The surface this binder covers, on a lipocalin-like protein from Arcicella, is mostly loops, several rich in cysteine, with a little strand alongside. The binder is a nanobody, numbered sequentially along its chain rather than by an antibody scheme. All structures and outcomes here come from prediction, not measurement.

Target sequence: MKAIAIFFSILLVACTSKEDSLLLSESSLNVSIVGKWAPTYFTQTKNADGTFGEWHRINTFVALPVYEFTSDGQFLTDGKPAANCCFAGNKYSVAVNKISFTETKNCPEALCMACPSSWTISEIKGDTLILEECMARNKFVKTK

Starting nanobody: EVQLVESGGGLVQAGGSLRLSCVASGIILELLSVAWYRQPPGNERDWVATIRGDKIKYADSVKGRFTVSRDNAKNTLYLQMNSLEPEDTATYYCWDNFLHIWGQGTLVTVSS

Modelled complex:
């Protein structure tokens, strides 16, 4: 588990002692998103009332990418820098349960949907990651 | 099941016309930003056109020759391609900005 934030906040205390392990925020559950995440091909779409519907299988004829969040802050899709029109960016950062991107691709001709610039970590538990990407939740499973 | 399925590709002589279709299931194209892309052999995918609502944008290379339209009752996006050139030879894909998924693609070959 990462305790880096705790390590910094208790650095003043720990100069002579061992630390209480603090449970960080919920994310907390303190499972890092660092690693590779394969798509499960299941999605939930948002209803008009803001709730999410049932899980549905995605049947796409071009494989969905494997997401990778590196420990040094890069975001990759299928091993390559991820930024694309209306999609993510090459660098990421996490605050609470939000993933924010920088080094985005500027595509003035794209008629991108009006989506939040960040993604929400809806669940990270064991080997399962659920990300809210605009109006859908997508489920992923960690790979080695 | 959520998917996009392209069809209508084939072999056509330069100067000819072809209409591609993209049928969507599980999402409503009228509500989304949807695009056509193409991938020439051995090259990367290039953007062709996007439709969102009643707004349409085209790449400069296809303006005036290609027309995007949408049949909401059939949940189908069309790409009408006129005055085809050998440089238009590619696999054509539809893509949705909502789930970021791709169809299988349909091959268009323009012979001289």
């Amino acid at each position: 588990m990462k305790a880096i934030a705790i390590f910094f906040s208790i650095l003043l205390v720990a100069c002579t002692s061992k630390e209480d392990s603090l449970l960080l925020s919920e994310s907390s559950l303190n499972v890092s998103i660092v690693g590779k995440w394969a798509p499960t091909y299941f999605t939930q779409t948002k209803n008009a009332d803001g709730t999410f519907g049932e899980w549905h299988r995605i049947n796409t004829f071009v494989a969905l990418p494997v997401y990778e969040f590196t420990s040094d802050g890069q975001f990759l899709t299928d091993g390559k820098p991820a930024a694309n029109c209306c999609f993510a960016g090459n660098k990421y950062s996490v605050a609470v349960n939000k993933i924010s991107f920088t080094e985005t691709k500027n595509c003035p001709e794209a008629l991108c949907m009006a989506c939040p610039s960040s993604w929400t970590i809806s669940e990270i538990k064991g080997d399962t990651l659920i990300l809210e990407e605009c109006m859908a939740r997508n489920k992923f499973v960690k790979t080695k | 099941e959520v998917q996009l399925v392209e069809s209508g590709g084939g072999l056509v002589q330069a100067g000819g016309s072809l209409r591609l279709s993209c049928v969507a299931s599980g999402i409503i194209l009228e509500l989304l930003s949807v695009a056509w892309y193409r991938q020439p052999p051995g090259n990367e995918r290039d953007w062709v056109a996007t439709i969102r609502g009643d707004k349409i944008k085209y790449a400069d290379s296809v303006k005036g020759r290609f027309t995007v339209s949408r049949d909401n009752a059939k949940n189908t996006l069309y790409l009408q391609m006129n005055s085809l050139e050998p440089e238009d030879t590619a696999t054509y894909y539809c893509w949705d900005n909502f789930l970021h998924i791709w169809g299988q693609g349909t091959l268009v070959t323009v012979s001289s």

At the start, the binder's N-terminus pairs with the backbone of target R57 and N59. Its CDR2 gathers around target L111, while CDR3 reaches target T45, C86, F87, M113 and M135. Substitutions always refer to the binder, and each candidate is compared with the parent, the best design so far.

## Candidate 1

S33E with F98R is predicted to be severely damaging. In the parent, S33 in CDR1 hydrogen-bonds to the backbone of target L111, and F98 in CDR3 rests against target T45, M113 and M135. The candidate cannot be placed reliably, perhaps because both changes bring charge to a largely nonpolar surface.

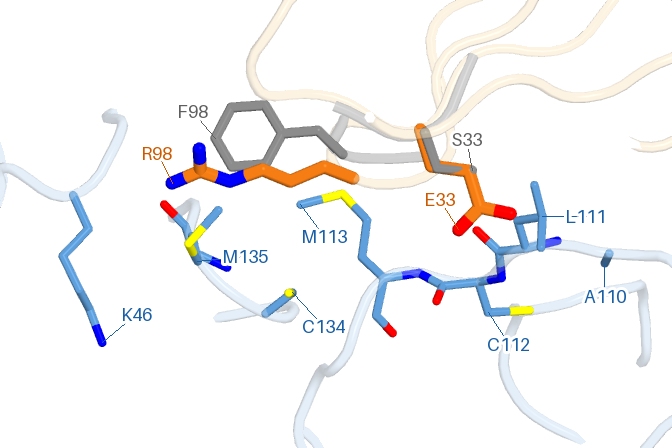
F98R and S33E laid onto the parent's pose near target L111, M113 and M135, with old side chains gray, new ones orange and target residues blue. The close-ups each come from a single predicted structure, whose polar contacts are dashed; the text goes by what most predictions agree on, which may be fewer bonds.

## Candidate 2

T50Y with H100Q comes out ahead in the prediction and becomes the parent. In CDR2, threonine touches only target L111, whereas the broader tyrosine spans E109, A110 and L111. Q100 in CDR3 keeps histidine's contact with target F87, though binder I101 leaves target I58. The wider coverage plausibly helps, but neither change is tested alone.

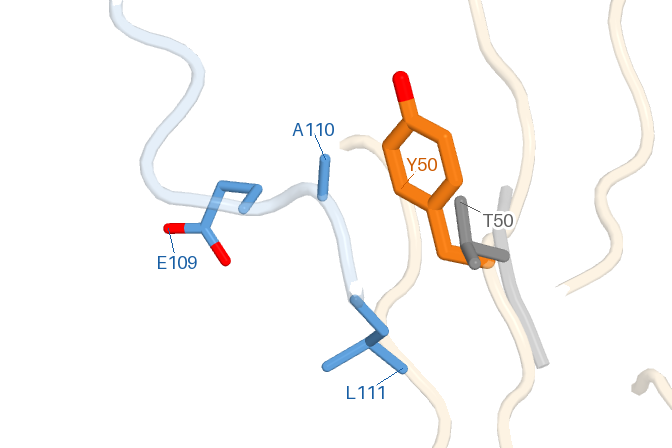
T50Y beside target E109, A110 and L111.

## Candidate 3

L31V, K57L and Q100K together are computed to be strongly unfavorable. In the parent, L31 grazes target M113, K57 lies against target L111 and Q100 against target F87. No dependable binding arrangement emerges, so the cause is unclear.

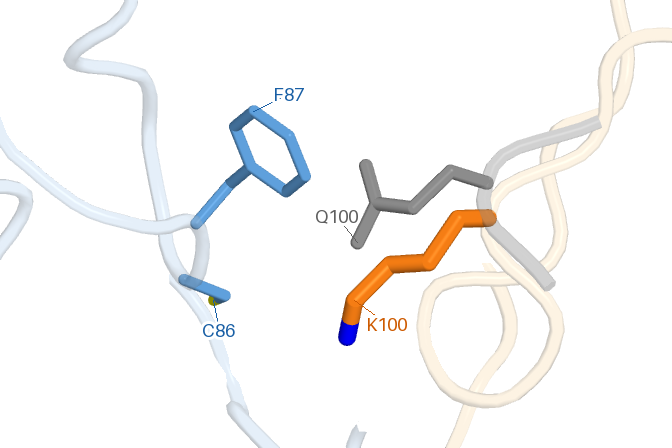
Q100K laid onto the parent's pose near target C86 and F87.

## Candidate 4

L32N with F98G is predicted to be advantageous, and both are carried forward. N32 in CDR1 still contacts target M113. Removing the ring at 98 gives up contact with target T45 and A136, leaving only a light touch on M113, C134 and M135.

Elsewhere, the backbone of binder G26 gains a hydrogen bond to target T45, L31 meets target A48, and N97 bonds to the backbone of target C86. A small, flexible glycine may let the neighboring loops settle closer.

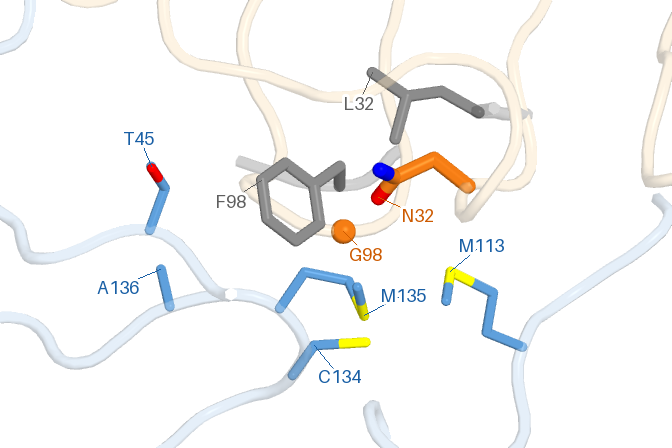
F98G and L32N near target T45, M113 and M135.

## Candidate 5

S33G with I56W falls far behind in the prediction, with no trustworthy placement. Glycine lacks the hydroxyl that bonds to the backbone of target L111, and tryptophan adds bulk where I56 only brushes that residue. Either could be responsible.

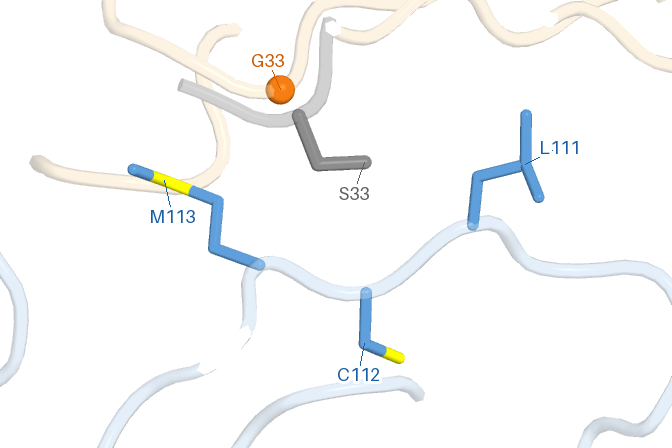
S33G beside target L111, C112 and M113.

## Candidate 6

Combining I28L, L31I and S33E in CDR1 is computed to be highly unfavorable. The parent's I28 skims target A48, and L31 contacts target A48 and M135. The new placement is uncertain. Two changes merely swap isomers, so suspicion falls on the glutamate, which cannot replace serine as a hydrogen-bond donor.

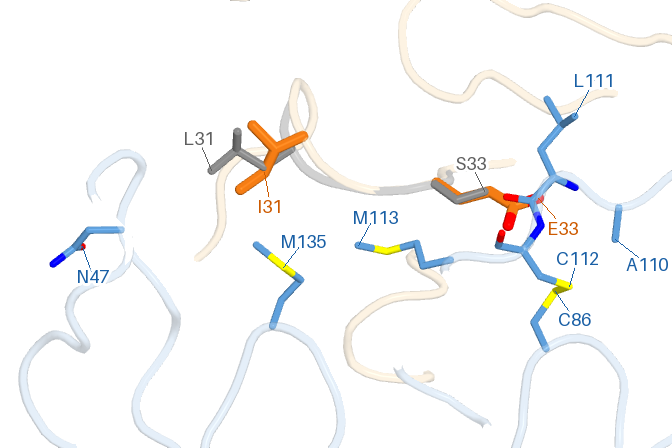
S33E and L31I laid onto the parent's pose near target L111, M113 and M135.

## Candidate 7

For G26S, S33H and I56V, the predicted damage is large. The parent's G26 bonds to target T45, S33 to target L111, and I56 has little contact to lose. The candidate finds no convincing fit; histidine can donate a hydrogen bond but may be too bulky for serine's place.

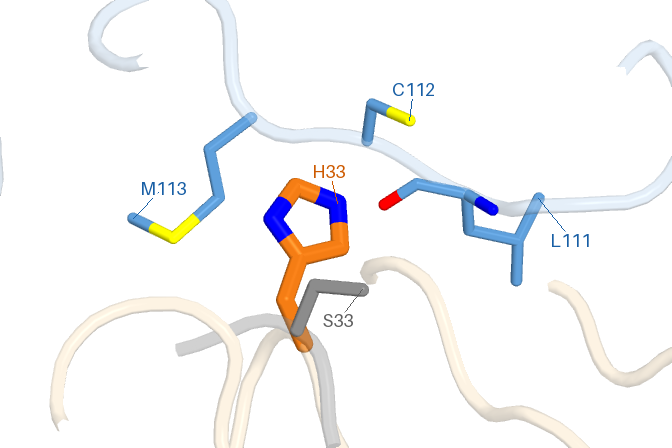
S33H laid onto the parent's pose near target L111, C112 and M113.

## Candidate 8

I28D with Q100S comes out behind in the prediction. D28 loses isoleucine's faint contact with target A48. S100 still touches target F87 but lacks glutamine's hydrogen bond to the backbone of target C86, probably being too short. Binder L99 gains target M135, while G26 loses its bond to target T45.

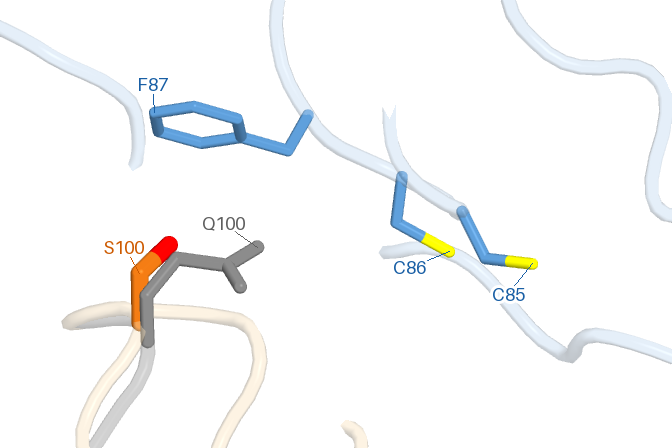
Q100S beside target C85, C86 and F87.

## Candidate 9

S33G, K55R and K57A are predicted to be very damaging together. In the parent, both CDR2 lysines flank target L111, and K57 forms a salt bridge with target E109. Alanine removes that charge as glycine removes the hydroxyl at 33, which may explain why no reliable complex is predicted.

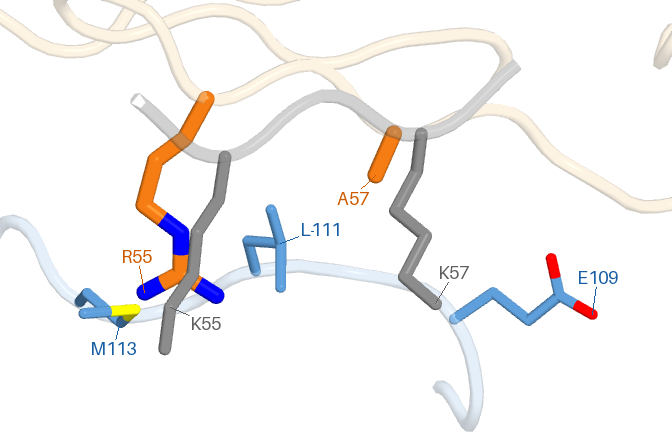
K57A and K55R near target E109, L111 and M113.

## Candidate 10

S33D with L99F is computed to be strongly unfavorable, and its placement is doubtful. Aspartate puts a negative charge by the backbone of target L111. Phenylalanine may crowd the spot where L99, in CDR3, nestles against target T45 and A136.

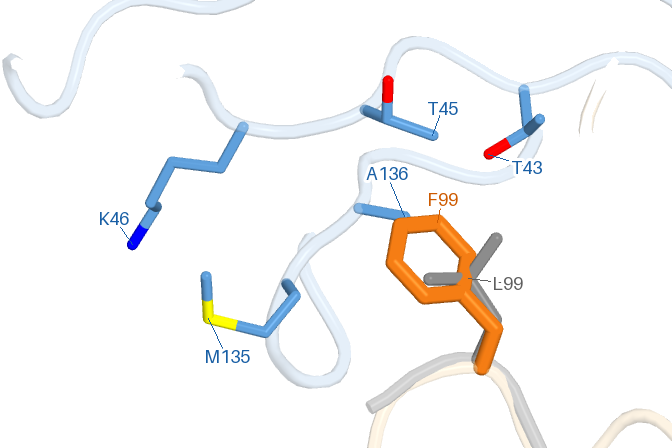
L99F laid onto the parent's pose near target T45, M135 and A136.

## Candidate 11

I28D, K57R and N97T are computed to be favorable, giving a new parent. D28 has no consistent target contact. R57 in the binder lies along target E109 and L111 without lysine's salt bridge. T97 keeps contact with target C86 but gives up asparagine's hydrogen bonds to the C86 and M113 backbones. Binder Q100 moves its backbone bond from target C86 to C85.

These contacts do not explain the gain. Since I28D can be part of an improvement, Q100S looks the likelier liability in candidate 8.

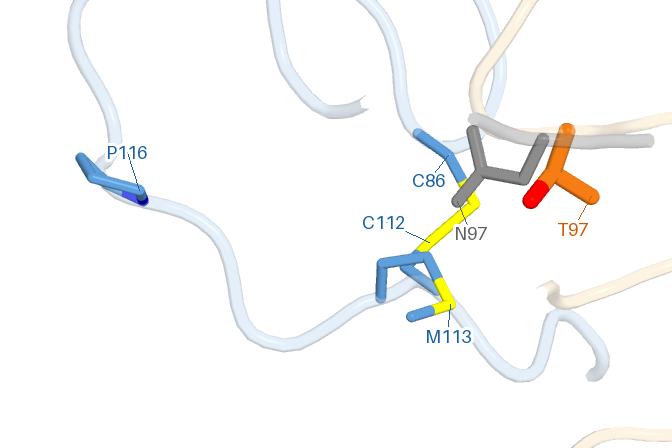
N97T near target C86, C112 and M113.

## Candidate 12

Y50T with T97Q is predicted to be damaging. Q97 adds contact with target C112 and M113, including a hydrogen bond to the M113 backbone. However, T50 retains only target L111, losing E109 and A110, and binder Q100 loses its bond to target C85. The new contacts apparently do not repay those losses.

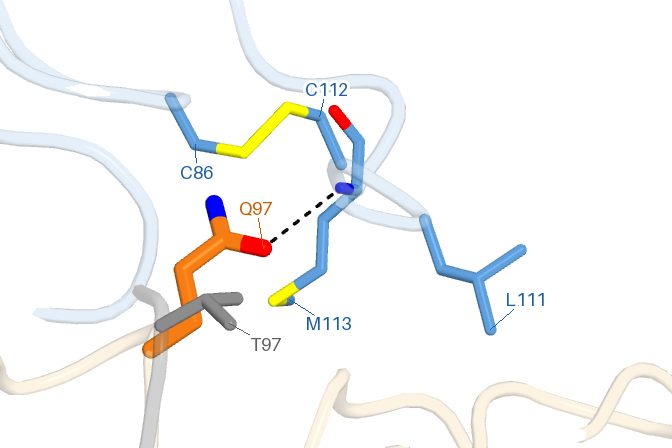
T97Q near target C86, C112 and M113.

## Candidate 13

The prediction puts G26A with Q100M behind the parent. A26 touches target H56 but loses the backbone bond to target T45. Methionine keeps contact with target F87, yet has no amide to repeat glutamine's hydrogen bonds to target N84 and the C85 backbone. Either polar loss could matter.

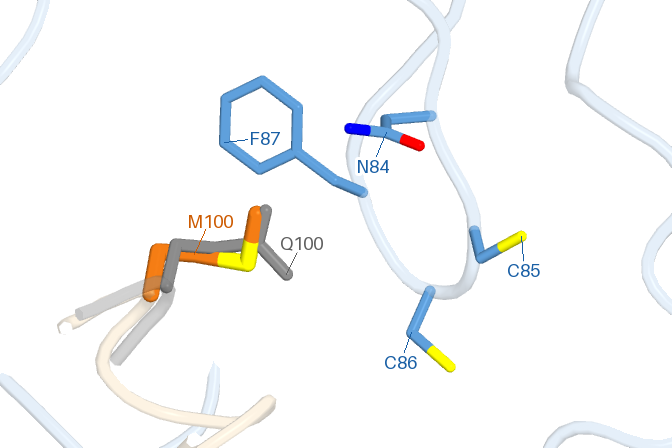
Q100M beside target N84, C85 and F87.

## Candidate 14

S33V with T97W is computed to be markedly unfavorable. Valine touches target L111 and M113 but loses serine's hydrogen bond. Tryptophan bonds to the backbone of target C86 and spreads onto M113, C115, C134 and M135. Meanwhile, binder V2, G26 and L31 lose target T43, T45 and A48, respectively, suggesting that the added bulk unseats the far side of the interface.

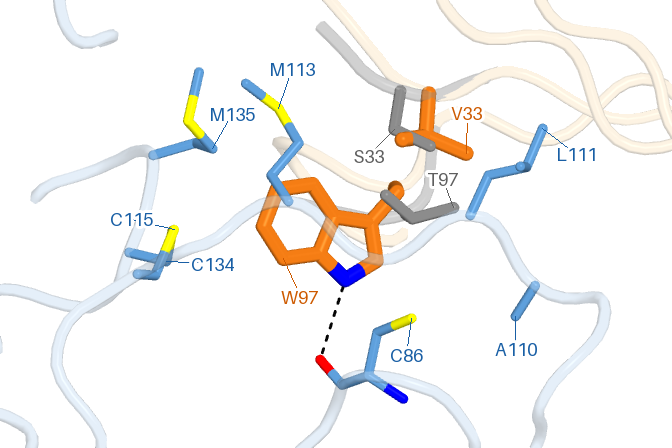
T97W and S33V near target C86, L111, M113 and M135.

## Candidate 15

S33G with Q100F comes out far behind in the prediction. G33 loses the bond to target L111 and only grazes M113. F100 contacts target F87 and C134 but forfeits the bonds to N84 and C85. The binder shifts, perhaps for want of these polar anchors, with Y50 leaving target E109 and W102 losing its bond to target T60.

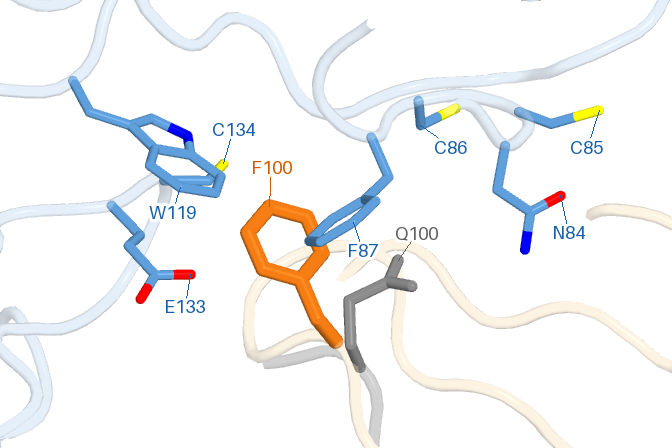
Q100F near target N84, C85, F87 and C134.

## Candidate 16

L31D, R52Q and L99G are predicted to be severely damaging. The parent's R52, in CDR2, lies across target L111 and M113 and bonds to the C112 backbone, while L31 and L99 cover target A48 and T45/A136. No clear placement results, possibly because all these changes strip away nonpolar contact.

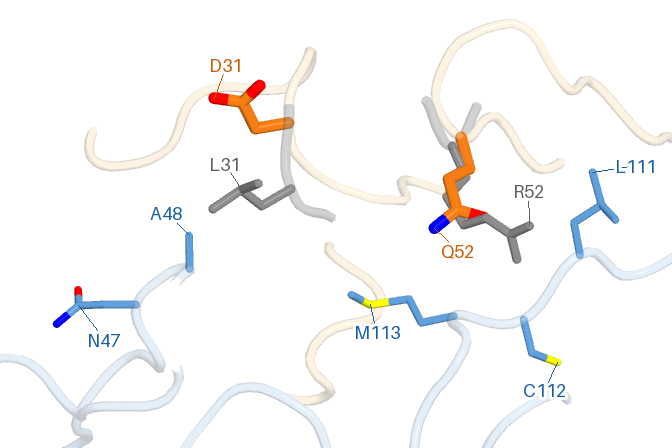
R52Q and L31D near target A48, L111, C112 and M113.

## Candidate 17

The computed effect of Y50N with L99W is strongly unfavorable. Asparagine lacks the ring that spans target E109 to L111, and tryptophan may overfill leucine's place by target T45 and A136. With the placement uncertain, both explanations are tentative.

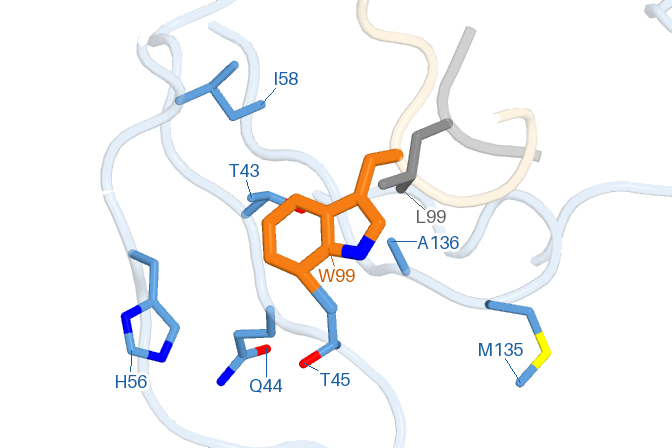
L99W near target T43, T45 and A136.

## Candidate 18

Y50T with Q100M lands well behind the parent in the prediction. T50 contacts target A110 and bonds to its backbone, but loses E109 and L111. M100 touches target F87, W119 and E133 while giving up the bonds to N84 and C85. Although binder G98 gains a backbone bond with target M135, the new contacts seem a poor exchange.

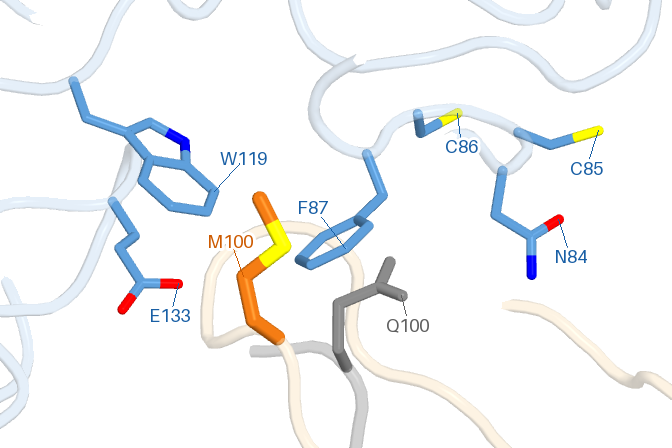
Q100M near target N84, F87, W119 and E133.

## The resulting design

Candidate 11 is the overall best, carrying I28D, L32N, T50Y, K57R, N97T, F98G and H100Q. It comes out far ahead of the start in the prediction, with a moderately confident interface.

Final nanobody: EVQLVESGGGLVQAGGSLRLSCVASGIDLELNSVAWYRQPPGNERDWVAYIRGDKIRYADSVKGRFTVSRDNAKNTLYLQMNSLEPEDTATYYCWDTGLQIWGQGTLVTVSS

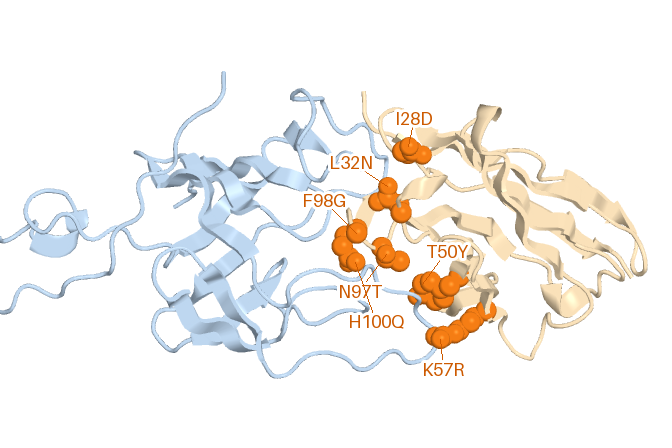
The final complex, with the target pale blue, the binder pale orange and side chains that differ from the start as orange spheres.

## What the target asks of a binder

Because substitutions always come in groups, preferences at single positions are inferences. Around target E109 to M113, the predictions favor a small hydrogen-bond donor at binder position 33, a broad aromatic at 50, and long basic side chains at 52, 55 and 57. Every candidate replacing S33 falls far behind.

In CDR3, they favor glutamine at 100, which reaches target N84 and C85 while resting on F87, along with compact T97, glycine at 98 and leucine at 99. Binder G26 and L31 hold target T45 and A48. The untested framework residues 1 to 3, 102 and 104 grip the target stretch from R57 to V62.

The predictions argue against large aromatics at 97, 99 or 100, against shrinking Y50, and against trading the hydrogen bonds of S33 or Q100 for nonpolar contact.